Designing a minibinder against Sphingobacterium 5-oxoprolinase

The target was 5-oxoprolinase from Sphingobacterium, or possibly one domain of it, and the site was a patch of helices with adjoining loops.

Target sequence: MSTTIQLSRHLLEQFTSYSISELIMLNNDIVETRGWGTDRSTFRNAILRTLVNKGIDISPIITKEDGFSSIQIVKVKIENNVLLPAR

Starting binder, 91 residues: SIEEYFFEEFKSLVSDVIKEAYPDLSDEEREELIRRVFEYIVEKAKNGESPSFEETEKFLKKHLPSFLPIEIHYAIHAVLFIIELMKEALQ

Modelled complex:
Amino acid sequence: MSTTIQLSRHLLEQFTSYSISELIMLNNDIVETRGWGTDRSTFRNAILRTLVNKGIDISPIITKEDGFSSIQIVKVKIENNVLLPAR
Amino acid sequence: SIEEYFFEEFKSLVSDVIKEAYPDLSDEEREELIRRVFEYIVEKAKNGESPSFEETEKFLKKHLPSFLPIEIHYAIHAVLFIIELMKEALQ
Repeated sequence: MSTTIQLSRHLLEQFTSYSISELIMLNNDIVETRGWGTDRSTFRNAILRTLVNKGIDISPIITKEDGFSSIQIVKVKIENNVLLPAR
Repeated sequence: SIEEYFFEEFKSLVSDVIKEAYPDLSDEEREELIRRVFEYIVEKAKNGESPSFEETEKFLKKHLPSFLPIEIHYAIHAVLFIIELMKEALQ
């Protein structure tokens, strides 16, 4: 098992104790940073998966086109358990 | 060796963020920064220690002053993760 996959699992375990507010703040900080390639994707994916595990609907930031799904690299806010793009 | 194996694994987790935070350094200079952080990992792992989030944060802020807070946050998790893996391998 690759170290990146093991780190992702570790992050999911650690983020269980993070609040929804903290997770949103981390996403927003990540999307504003200078790019760090795979490291940024790993961190952000763990945040978003944790939000889903906590009952948040992230579908508004998912783009589906021609059978492909991608996650918009955007700041977010939460309204009624739904994750929405924010400016 | 076990140490070189974990060095390569740790480097793979942080090389992108190091490169972005220290773009003016050579590849060799960036690797030297990574090795200095890795020395902390080896010390903790060999001593069977699990440093706190706060202790690790203080170390990283001191040794990686160009890192942004979010980059420090990521690096803390990477460091703590590798410490625990290395502790198990040395056991």

The target's helices offered hydrophobic Leu7, Leu11, Leu26, Ile30 and Phe43 alongside acidic Asp39, while its loops supplied Tyr18, Arg34 and Trp36. The binder met this surface with helix 1, from Glu9 to Glu20, and helix 4, from Ile70 to Phe81. All structures and outcomes here were computed rather than measured, and may be mistaken. Each design added mutations to the best binder so far, called the template.

1. E20L/Y74F scored below the starting template. On helix 1, Leu20 kept the glutamate's contacts. On helix 4, Phe74 still touched the target's Asp39 and Phe43 but lost Leu7 and Trp36, suggesting that the tyrosine hydroxyl had helped the fit.

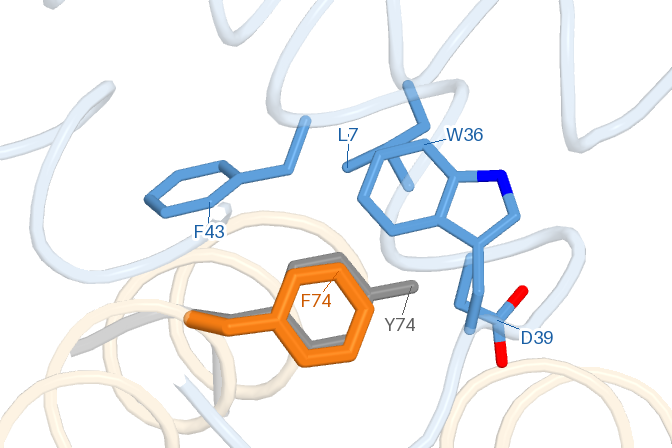
Y74F beside target Leu7, Trp36, Asp39 and Phe43, with the old side chain gray, the new one orange and target residues blue. Each close-up shows one of several predicted models, with close polar atoms joined by dashes; a bond that most other predictions lack is treated as absent in the text.

2. E9T/F81T scored about level with the template, which was retained. Thr9 lost a hydrogen bond to target Thr3, while the small Thr81 still reached target Gln6, Leu7 and His10. New hydrogen bonds from the binder's Tyr74 and His77 to the target's Asp39 and His10 may have compensated.

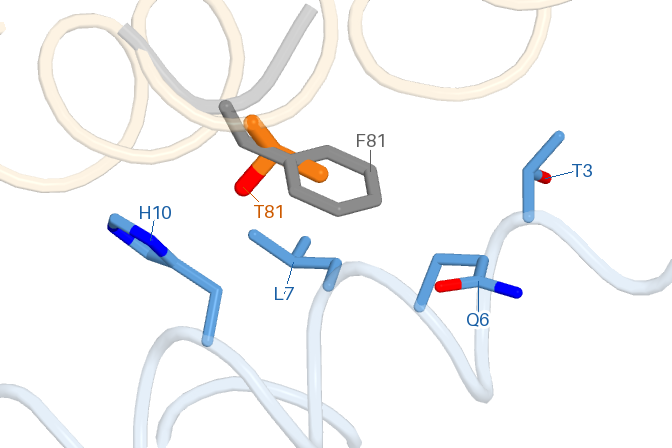
F81T beside target Thr3, Gln6, Leu7 and His10.

3. F53V/I82V was predicted to weaken binding greatly. Phe53 on helix 3 and Ile82 on helix 4 had only grazed the target, and neither valine made lasting contact. The interface explained little here; perhaps the smaller side chains loosened the binder's own core.

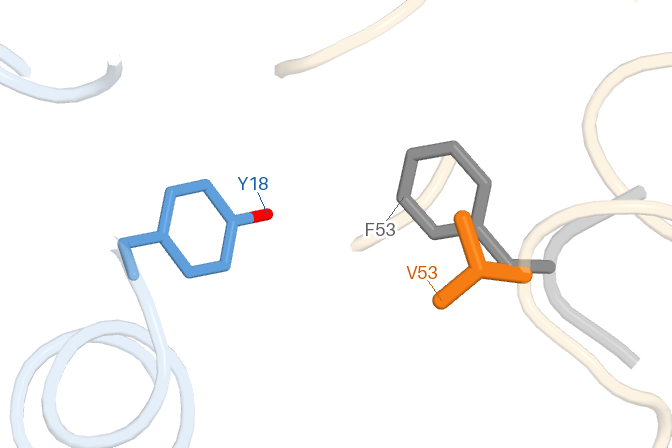
F53V near target Tyr18.

4. The L13Q/Y74W design was expected to be a much weaker binder. Leu13 had rested against target Thr3 and Leu7, whereas polar Gln13 hardly reached the surface. The bulkier Trp74 lost the tyrosine's contact with target Trp36, so both mutations may have cost hydrophobic packing.

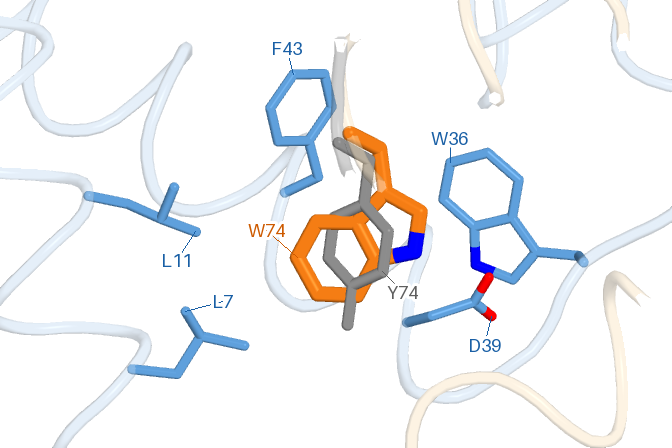
Y74W among target Leu7, Trp36, Asp39 and Phe43.

5. Y74I/F81Y scored far below the template. Tyr81 preserved the phenylalanine's contacts, but Ile74 kept only target Phe43, and the binder's Asp16 and Val17 came away from target Trp36. Losing the ring at position 74 seemed the likelier cause.

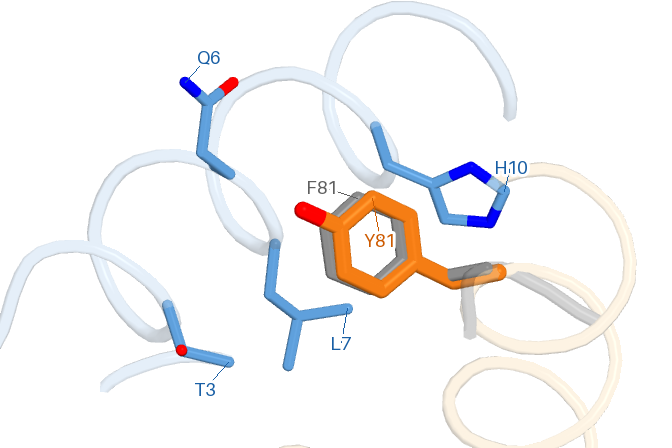
F81Y beside target Thr3, Gln6, Leu7 and His10.

6. L13Y/D16G was predicted to weaken binding. Tyr13 added a hydrogen bond to the backbone of target Thr3, but Gly16 gave up the aspartate's packing on target Trp36 and Asp39. The binder's Ile70 also lost touch with that tryptophan.

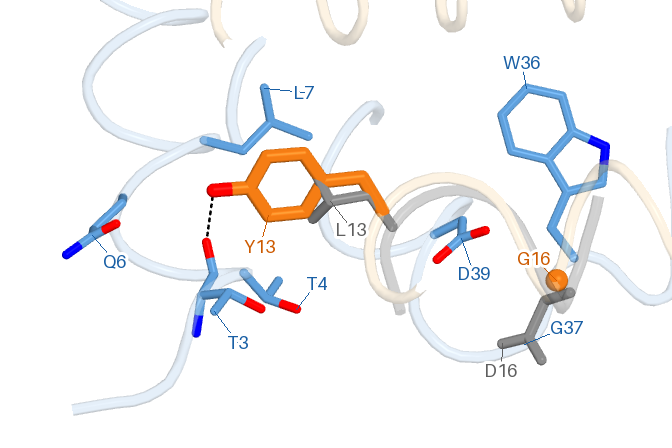
L13Y/D16G near target Thr3, Leu7, Trp36 and Asp39.

7. D16G/E20A scored above the template and replaced it. Gly16 kept a backbone hydrogen bond to target Asp39 while removing a nearby negative charge, plausibly easing repulsion. Ala20 gained contact with target Trp36 and a backbone hydrogen bond to Arg34. Since design 6 also carried D16G, the accompanying mutation evidently mattered.

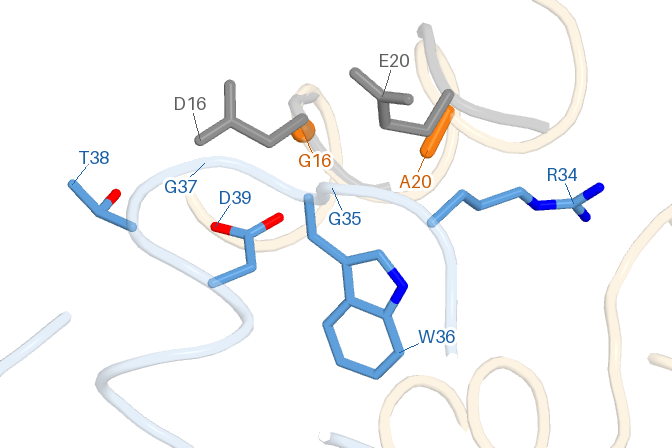
D16G/E20A along the target from Arg34 to Asp39.

8. With Y74F/F81W, the design fell to a score far below the new template. Both rings kept their predecessors' partners, although the binder's Ala20 lost its new links to target Arg34 and Trp36. The contacts only partly explained so large a drop.

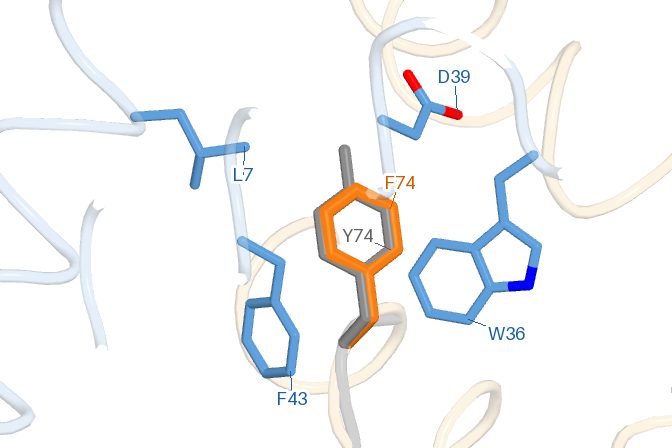
Y74F among target Leu7, Trp36, Asp39 and Phe43.

9. I70W/Y74L was expected to give a far weaker binder. Trp70 made hydrogen bonds to target Asp29 and Thr33 but lost the isoleucine's hold on Leu26 and Trp36, and Leu74 reached only target Phe43. The polar gains apparently could not replace that packing.

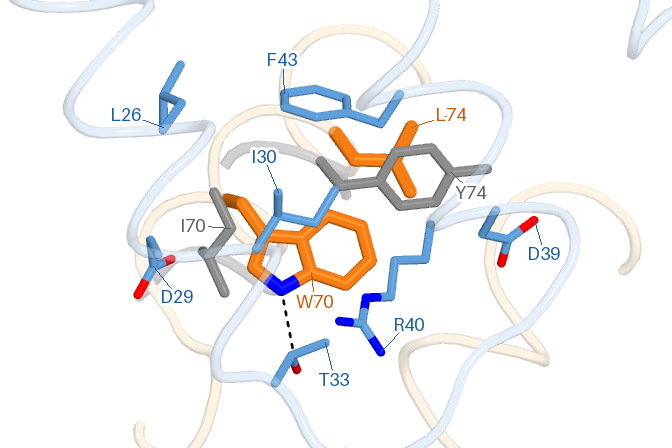
I70W/Y74L near target Leu26, Asp29, Thr33 and Phe43.

10. H77Y/L85P scored below the template. Tyr77 reproduced the histidine's contacts with target Leu11 and Gln14 and its hydrogen bond to Tyr18. Leu85 had only brushed target Gln6, so proline may instead have acted by disturbing helix 4.

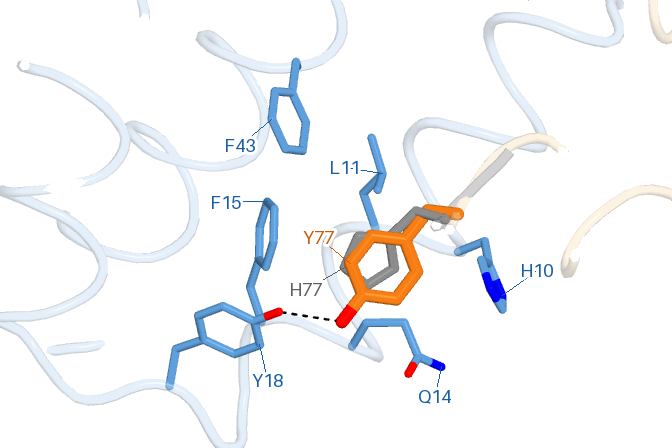
H77Y beside target Leu11, Gln14 and Tyr18.

11. Weaker binding was predicted for L13F/F81Y. Neither larger side chain found a new partner around target Leu7. Meanwhile the binder's Glu9 and Ala20 lost hydrogen bonds to target Thr3 and Arg34, possibly because the added bulk shifted helix 1.

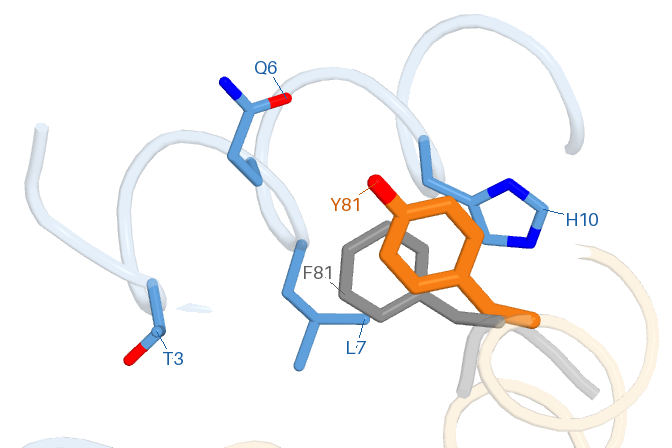
F81Y against target Thr3, Gln6, Leu7 and His10.

12. I70V/E71K was predicted to weaken binding sharply. The shorter Val70 no longer reached target Leu26, Thr33 or Phe43. Lys71 lost the glutamate's salt bridge to target Arg34, which it may have repelled, along with its contacts to Trp36.

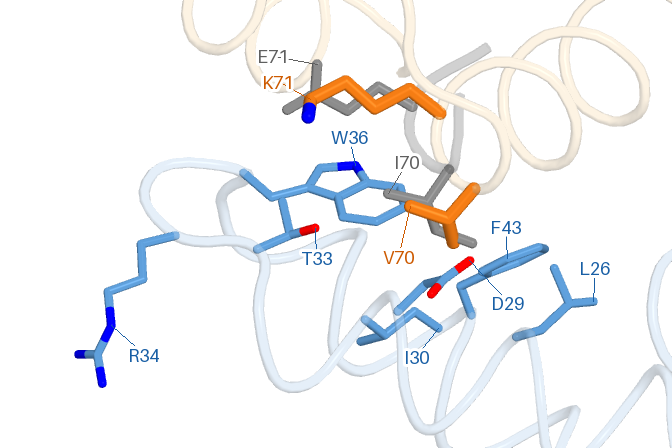
I70V/E71K near target Leu26, Arg34, Trp36 and Phe43.

13. V17H/A20E scored far below the template. His17 hydrogen-bonded to target Asp39, but the binder's Gly16 lost its own bond there, and Glu20 gave up the alanine's contacts with target Arg34 and Trp36. This stretch of helix 1 seemed to suit small side chains.

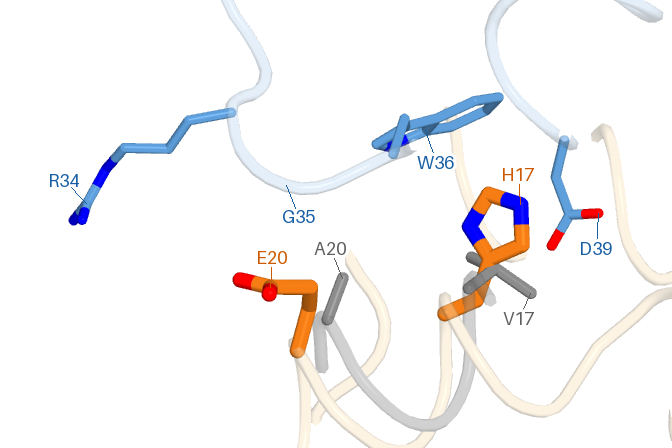
V17H/A20E beside target Arg34, Gly35, Trp36 and Asp39.

14. L68D/F81T left predicted binding essentially unchanged and was not carried forward. In a binder loop, Asp68 traded packing on target Arg34 for a hydrogen bond to Thr33. Thr81 lost target His10, but the binder's His77 picked it up, as in design 2.

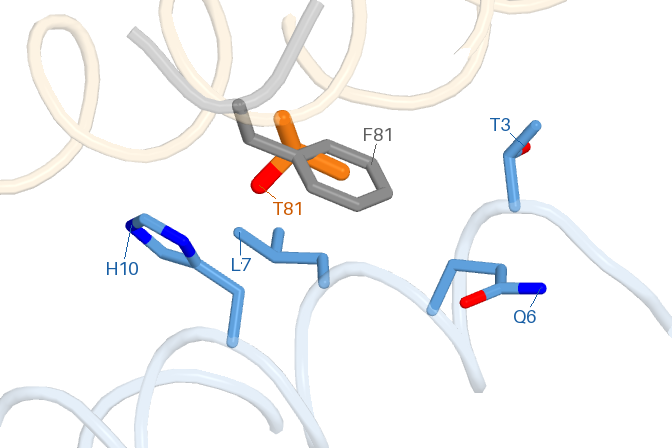
F81T near target Thr3, Gln6, Leu7 and His10.

15. The E71P/Y74H design was expected to be a much weaker binder, and it could not be placed reliably on the target. Both original residues had touched target Trp36. Proline may have distorted helix 4, while histidine offered a smaller, more polar ring.

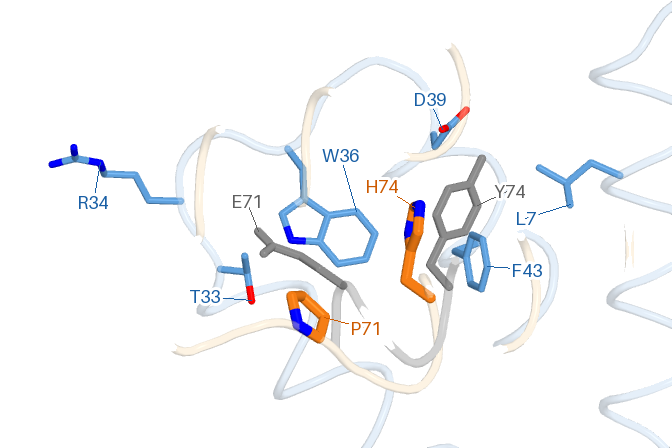
E71P/Y74H with target Arg34, Trp36, Asp39 and Phe43.

16. E9Q/L13V was predicted to strengthen binding and became the template. Gln9 kept the hydrogen bond to target Thr3 without the charge, and the smaller Val13 still lay against target Thr3 and Leu7. These unchanged contacts did not explain the gain.

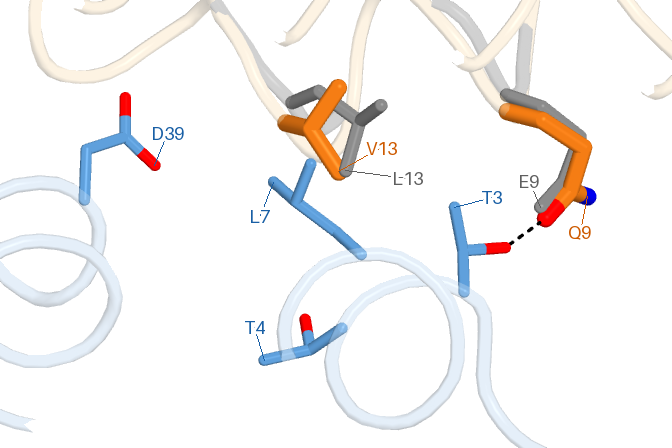
E9Q/L13V beside target Thr3, Thr4, Leu7 and Asp39.

17. E57K/E71M scored above the template, and both mutations were kept. Position 57, on helix 3, made no lasting target contact before or after. Met71 gave up the salt bridge to target Arg34 and the hydrogen bond to Trp36 but stayed against that ring. A nonpolar neighbor may have suited the tryptophan, though neither mutation was tested alone.

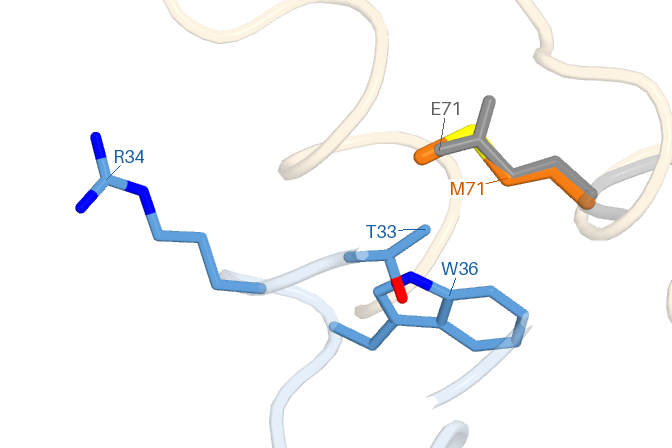
E71M beside target Thr33, Arg34 and Trp36.

18. Far weaker binding was predicted for Q9R/A78G, whose position on the target was uncertain. Gln9 had hydrogen-bonded to target Thr3, and Ala78 had skimmed target Leu7. The long, charged arginine may have fitted poorly, or glycine may have destabilized helix 4.

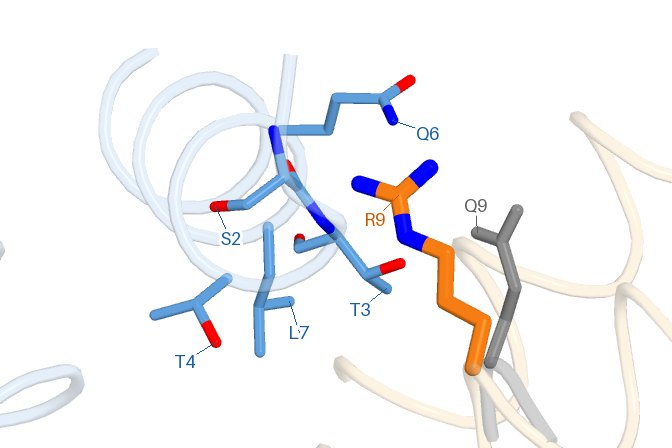
Q9R, laid onto the earlier design's pose, near target Ser2, Thr3 and Gln6.

19. V13L/H77Q scored far below the template. Gln77 exchanged the histidine's hydrogen bond to target Tyr18 for bonds to His10. Leu13 made only glancing contact, and the binder's Gly16 and Val17 lost their backbone bonds to target Asp39, suggesting that helix 1 had shifted.

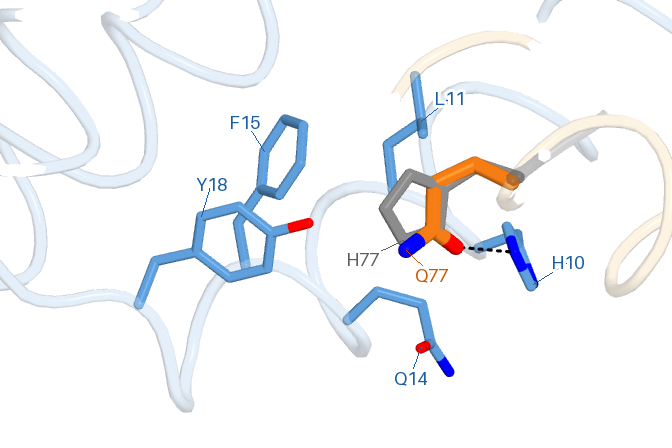
H77Q among target His10, Leu11, Gln14 and Tyr18.

The best overall was design 17, carrying E9Q/L13V/D16G/E20A/E57K/E71M. It scored far above the starting binder, and its interface was predicted with confidence.

Final sequence: SIEEYFFEQFKSVVSGVIKAAYPDLSDEEREELIRRVFEYIVEKAKNGESPSFEETKKFLKKHLPSFLPIMIHYAIHAVLFIIELMKEALQ

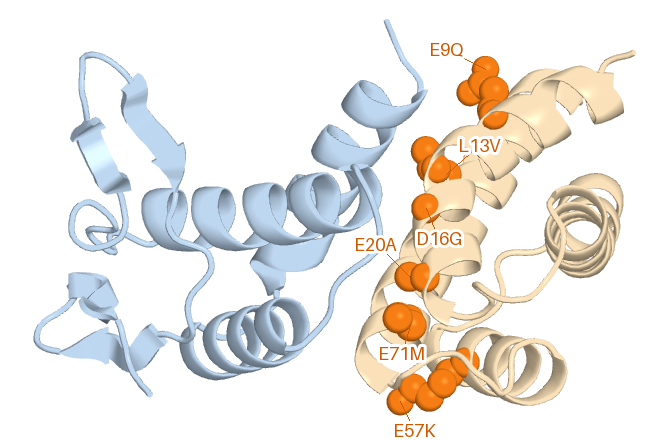
The final complex, with the target pale blue, the binder pale orange and side chains that differ from the start as orange spheres.

On the binder's helix 4, the predictions favored isoleucine at 70 and tyrosine at 74, covering the hydrophobic surface around target Trp36 and Phe43. Every design that replaced either scored lower, though always with a second mutation. Histidines at 73 and 77 supplied hydrogen bonds to target Tyr18, with the former never varied. Methionine served at 71 without a salt bridge, and position 81 accepted threonine as well as phenylalanine.

On helix 1, they favored a neutral hydrogen-bonding side chain at 9 and compact residues beyond it: valine at 13 and 17, glycine at 16 and alanine at 20. This arrangement packed against target Leu7 and Trp36 and met Asp39 through the backbone, with no like charge at 16. The predictions argued against added bulk along that face, larger rings at 81, lysine at 71, proline or glycine in helix 4, and shrinking the binder's Phe53 and Ile82 together.